A phenylalanine sits on a helix of thioredoxin domain-containing protein 17 from Strongyloidea, flanked by proline and isoleucine. This protein is the target, and the ring belongs to the largely hydrophobic site considered here.

The target sequence is: MREVTVNGYEEVTKAISSANGRVFVLFTGSKIDGKSWCPDCVSAEPFIESVTHKEDVKSLDATFITCFVGARDYWKDPKCPFRTDPTYKLTCIPTLIECGKKARNTTFIRSFGNVLYFFTEDSSSPKDC

The starting design, a helical minibinder of 81 residues, is: GPDIDLEAALESPAFARAARLFFSGARAEGRGDRRRARRLYRRVERIARRRGIPVAGVPAYFSFVYVFFGSPDEAERLVSR

Co-folded model of the target and the binder:
Amino acid sequence: MREVTVNGYEEVTKAISSANGRVFVLFTGSKIDGKSWCPDCVSAEPFIESVTHKEDVKSLDATFITCFVGARDYWKDPKCPFRTDPTYKLTCIPTLIECGKKARNTTFIRSFGNVLYFFTEDSSSPKDC
Amino acid sequence: GPDIDLEAALESPAFARAARLFFSGARAEGRGDRRRARRLYRRVERIARRRGIPVAGVPAYFSFVYVFFGSPDEAERLVSR
């Protein structure tokens, strides 16, 4: 599996258009001095790494894009393009999607309670995070 | 830094039980039974809290496995071996 890191909306859009195979995008909080402002993103990071290190995942003919969405103020703005673009329509981070797979898109939200939002892809009602 | 023993947590009986409940909830949701799905997900939450399993990490792990494989059955098989 090929791994790519991008910053912001324009970079992720370009990276998706040039990616080969299956395409996954992890949307996560940007880091300042190596530290993410997003506590849920920090908590999920070791589990994400555990999944991407599995042999069955590593062997996928896929591109895994890590997209740093920007600073907290940028992300929290209701006009944030990650929230308004119909392609993404994000409500929370961290979020992992597969491009072109509407029915299997996964929204991951804060803390353990976020498990209730896992399967609300097209009728989504997760709290904004 | 996390001093989470992730490999031990992933192999624990509590995690295996949580995985079965989570993917049973996913199947119920896929059938449109959202009330049952929510009850099953709440049981996952209670197990994680009682057993000290990292609360935020459990649904992230299951959700990410589900995204890569796109099937509750395939995802549960991977988590359970």

All structures and outcomes here are computed predictions, with no measurement of affinity behind them.

That phenylalanine, target F47, initially meets binder L6, P54 and Y61. The binder's fourth helix supplies most of the interface. Each step mutates the parent sequence, meaning the best design up to that point, and mutations always refer to the binder.

The first step is E45F/Y61W. Binder E45, in the third helix, rests against target F112, while Y61, in the fourth, lies across target F47, V51 and K54 and hydrogen-bonds to the lysine. Predicted affinity decreases, and the pair is dropped. In a shifted pose, the new phenylalanine meets target F119. The tryptophan keeps the tyrosine's neighbours but bonds instead to target S50 and the F47 backbone. Losing the lysine bond may matter, although neither mutation is tested alone.

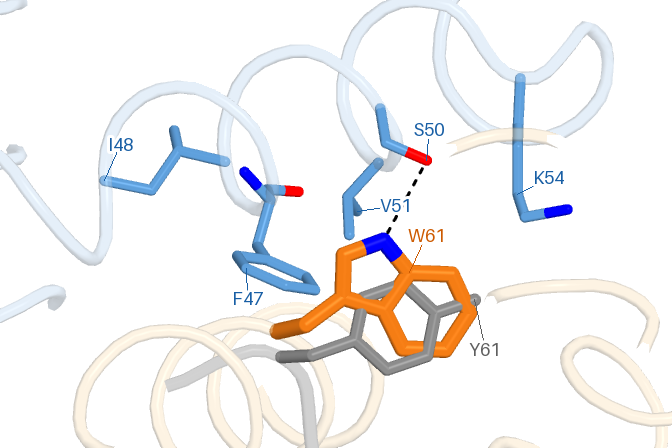
Y61W beside target F47, V51 and K54, with the old side chain gray, the new one orange and target residues blue. Dashes in these pictures mark polar contacts in a single prediction; the text counts only contacts that most of the models share.

P54I replaces a loop proline that leans on target F47. The variant is about as likely to bind, by the model, and proline stays. The pose moves and isoleucine finds no lasting contact, suggesting that the proline's contact is dispensable.

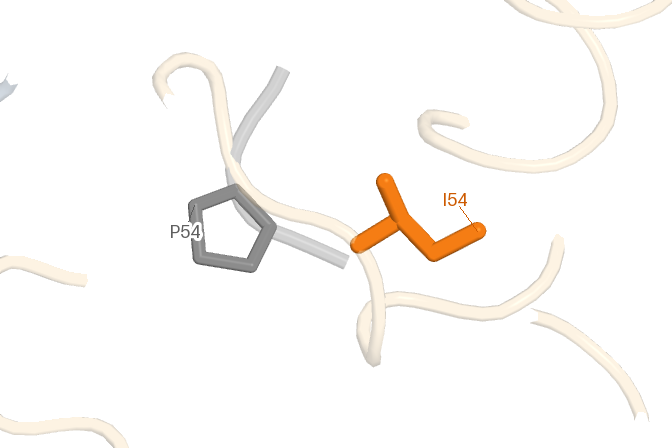
P54I, with the old binder laid onto the new pose.

In L10F/Y41Q/F64L, first-helix L10 grazes target S50, third-helix Y41 grazes target F112 and V115, and fourth-helix F64 sits against target I48, V51 and L96. The combination is predicted to destabilize the complex and is set aside. Binder F10 settles against target S50, Q41 has no steady partner, and L64 trades target L96 for F47. The pose shifts and binder P54 and V55 lose contacts, so the cost may be spread across the interface.

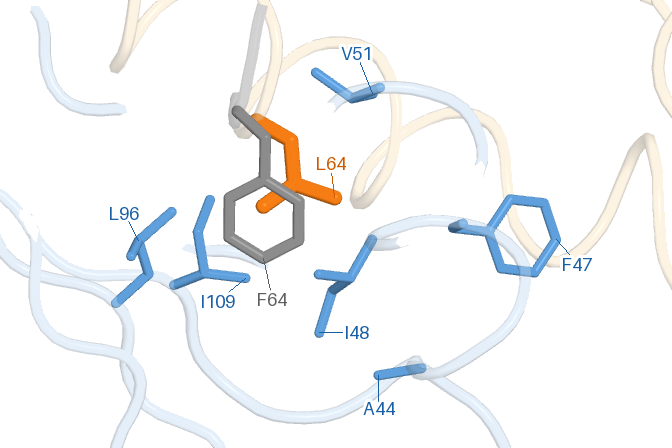
F64L among target F47, I48, V51 and L96.

R38Y/G57I alters a third-helix arginine with no regular partner and a fourth-helix glycine that just reaches target F47. By the model, this variant is less likely to bind, so the parent sequence stands. The tyrosine meets target V115 and the isoleucine meets target S43 and F47, but binder E45 and P59 leave target F112, and P54 leaves target F47. The added bulk may displace more packing than it supplies.

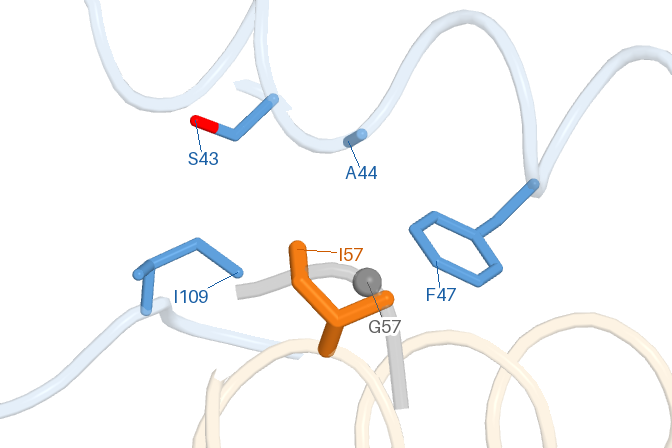
G57I near target S43, A44 and F47.

A9I/E29Q changes residues in the first and second helices, neither in steady contact with the target. Predicted affinity increases, and both mutations enter the parent sequence. As the pose adjusts, binder I9 and I4 meet target F47, Q29 skims target F119, and E45 leaves target F112. Better hydrophobic cover for F47 is a plausible reason, though the two mutations cannot be separated.

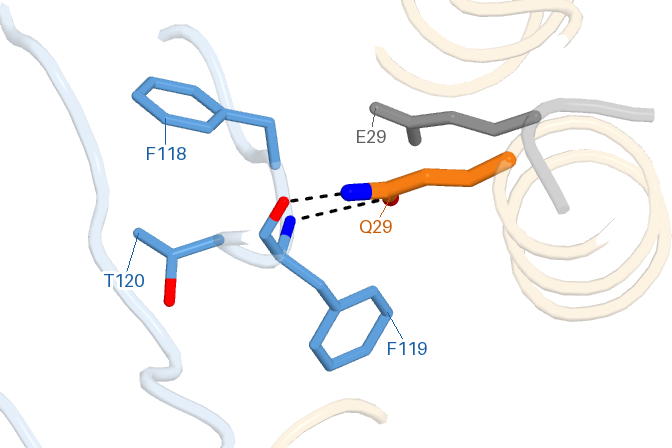
E29Q near target F118, F119 and T120.

P59F replaces a fourth-helix proline that, in the current pose, has no consistent target contact. The mutation is predicted to stabilize the complex and is carried forward. The ring reaches target L116, and neighbouring binder A60 gains target I48. The benefit could come from hydrophobic contact, from restoring the backbone amide hydrogen that proline lacks, or from both.

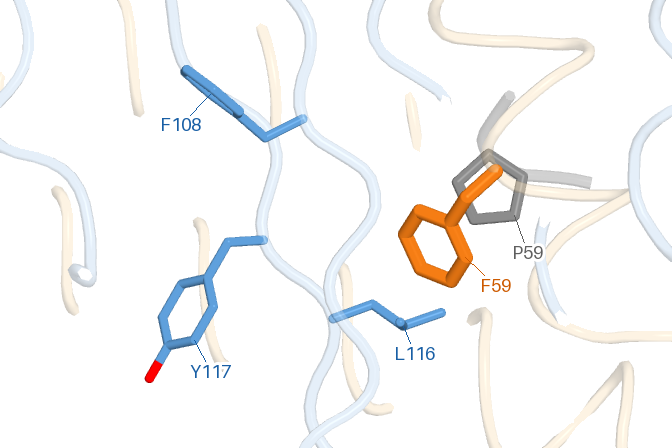
P59F with target F108, L116 and Y117.

Next door, V58F enlarges a valine that only brushes target F47. Predicted affinity is essentially unchanged, and valine remains. The phenylalanine makes the same glancing contact, so its extra surface apparently goes unused.

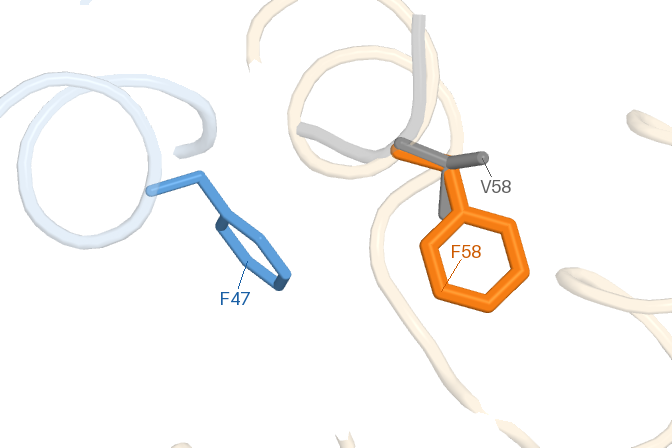
V58F beside target F47.

Y41F/R49K/A60L combines mutations in the third and fourth helices. Binder Y41 now rests on target F118, R49 has no steady partner, and A60 meets target I48. The variant is far less likely to bind, by the model, and is discarded. Binder F41 moves to target V115, K49 stays unengaged, and L60 meets target P94 instead of I48. Binder F68 also loses target T52. Crowding at position 60 could explain this, but the step does not isolate it.

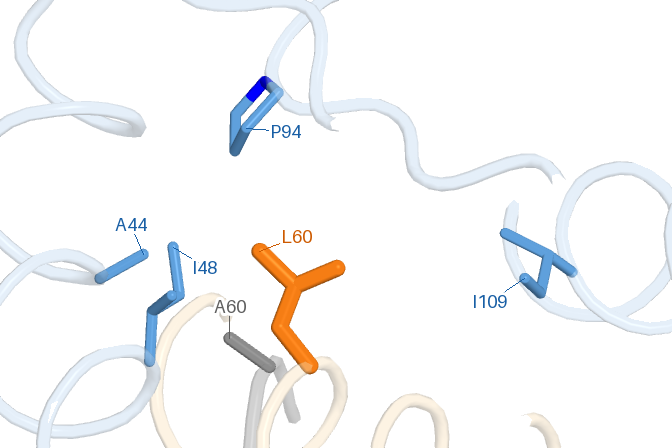
A60L among target A44, I48, P94 and I109.

A60I changes only that alanine, the partner of target I48. Predicted affinity decreases, and alanine is retained. Isoleucine reaches target A44, I48 and P94, and binder V67 gains target T106, yet binder I53 loses target F47 and F68 again loses target T52. A larger side chain here seems to wedge the helix out of its fit, even while adding local contacts.

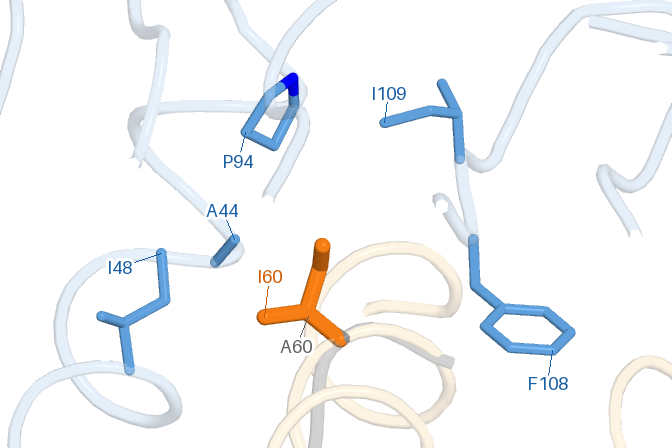
A60I among target A44, I48 and P94.

F59L exchanges the ring lying against target L116 for a smaller aliphatic group. Predicted stability holds about level, and the parent sequence keeps phenylalanine. Leucine makes only light contact with target I109, R110 and V115, which suggests that the earlier gain at this position owes more to removing proline than to the ring itself.

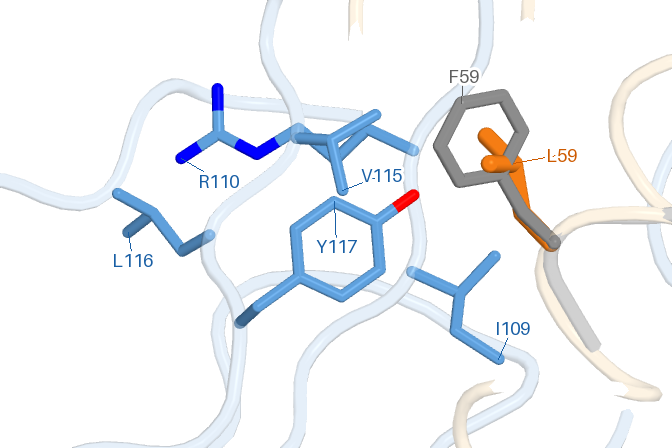
F59L near target I109, R110, V115 and L116.

In Q29L/E45D, the glutamine lies against target F118 and hydrogen-bonds to its backbone, while the glutamate grazes target G113. The model finds binding about equally likely, and neither mutation is adopted. Leucine has no lasting contact, and aspartate skims target L116. The lost hydrogen bond appears to be worth little, perhaps because water can satisfy the same backbone group.

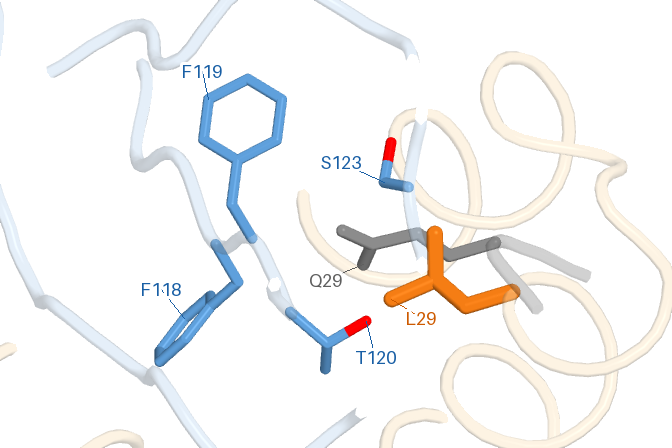
Q29L near target F118, F119 and S123.

R49K/L78Y pairs the unengaged third-helix arginine with a fifth-helix leucine that touches target D56. There is no appreciable change in predicted affinity, so the parent sequence stands. The lysine remains free of the target, while the tyrosine spans target K54 and D56. Extra contact with these charged side chains probably buries little hydrophobic surface.

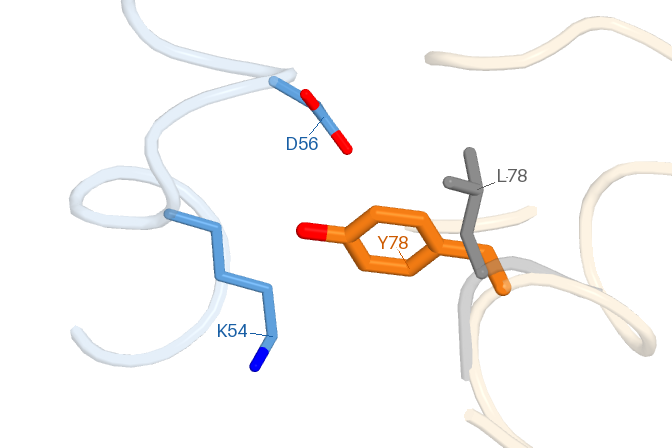
L78Y beside target K54 and D56.

I4F alters a loop residue near the binder's amino terminus that rests on target F47. The complex is predicted to be about as stable as before, and isoleucine stays. The ring covers target P46 as well as F47, and binder F59 gains target I109. The contacts do not explain why no benefit follows.

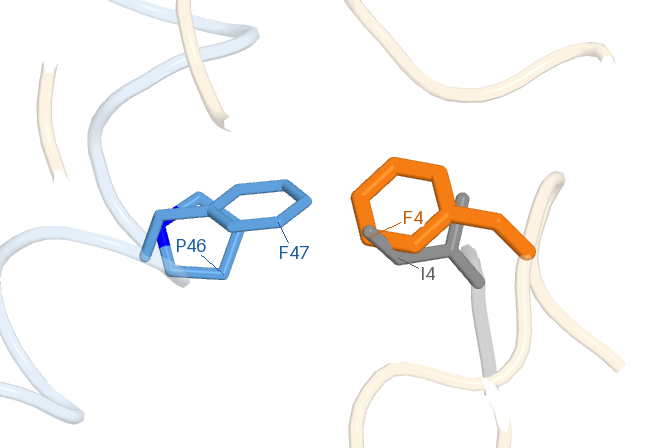
I4F beside target P46 and F47.

A60D/R81Y replaces the alanine against target I48 and the terminal arginine that forms a salt bridge with target D56. Predicted affinity decreases sharply, and the pair is rejected. In the altered pose, aspartate only grazes target A44 and G113, tyrosine has no steady partner, and binder A56 loses target D40. Placing a charge at a hydrophobic contact and removing the salt bridge are both plausible costs, in unknown proportion.

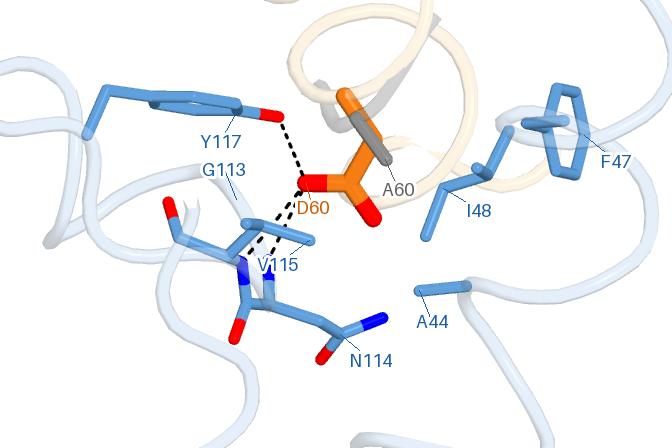
A60D among target A44, F47, I48 and G113.

R34D reverses the charge of a third-helix residue with no sustained target contact. By the model, binding is about as likely as before, and arginine is kept. Aspartate is equally unengaged, as expected of a position outside the interface.

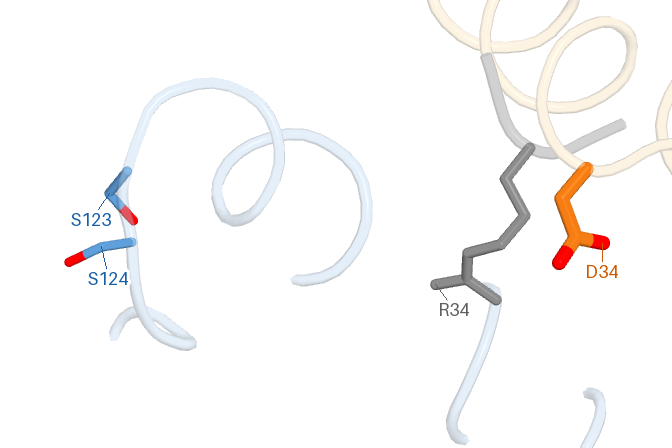
R34D with target S123 and S124.

Q29E/F64A/F69M restores the original glutamate and replaces two fourth-helix rings. Binder Q29 touches and hydrogen-bonds to target F118, binder F64 lies against target L26, I48 and L96, and binder F69 meets target D56 and V57. Together the mutations are predicted to stabilize the complex, and the variant becomes the parent sequence. The glutamate only brushes target F118, the alanine meets target V51, and the methionine keeps target D56. The pose shifts, bringing binder A60 against target A44. Less bulk may let the helix seat more comfortably, but no single mutation can take the credit.

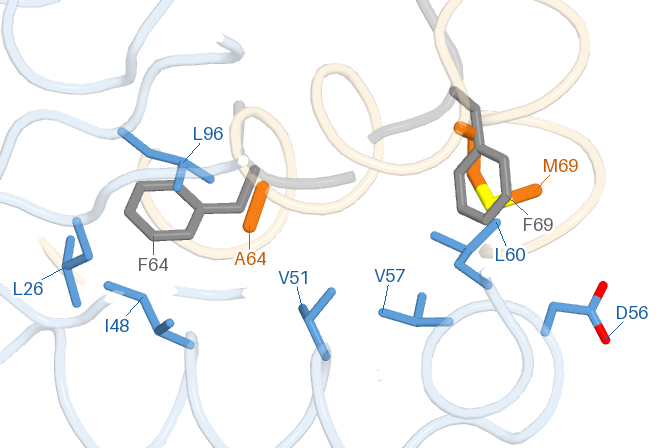
F64A and F69M among target L26, I48, V51, D56, V57 and L96.

This variant ranks highest in the series and, by the model, is far more likely to bind than the start, from which it differs by A9I/P59F/F64A/F69M.

Its sequence is: GPDIDLEAILESPAFARAARLFFSGARAEGRGDRRRARRLYRRVERIARRRGIPVAGVFAYFSAVYVFMGSPDEAERLVSR

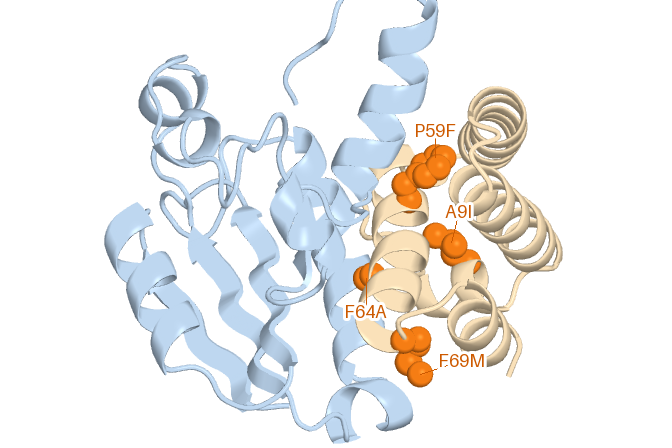
The whole final complex, with the target pale blue, the binder pale orange and side chains that differ from the start as orange spheres.

The predictions favor a binder that surrounds target F47 with nonpolar side chains, here L6, I9, I53 and P54, and lays its fourth helix along the adjoining hydrophobic surface. On that helix, Y61 spans target F47, V51 and K54 and hydrogen-bonds to the lysine. Binder V65 meets target V51, V67 meets target F24 and L96, and F68 occupies a pocket that includes target F24, V51, V57, L60 and L96. These valines and F68 are never varied, so their importance is inferred from the structures alone.

Elsewhere on that helix, the model prefers a hydrophobic residue such as phenylalanine or leucine to proline at position 59, and a small alanine at 60. Alanine at 64 and methionine at 69 are favored as part of a combination. At the polar edge, the highest-ranked design retains binder L78 and the salt bridge from R81 to target D56. The predictions argue against bulk at position 60 and, less directly, against charge there, a large residue at 57, or replacing Y61 or R81. Added contacts alone are a poor guide, since a larger side chain can gain neighbours while disturbing the fit of the rest of the binder.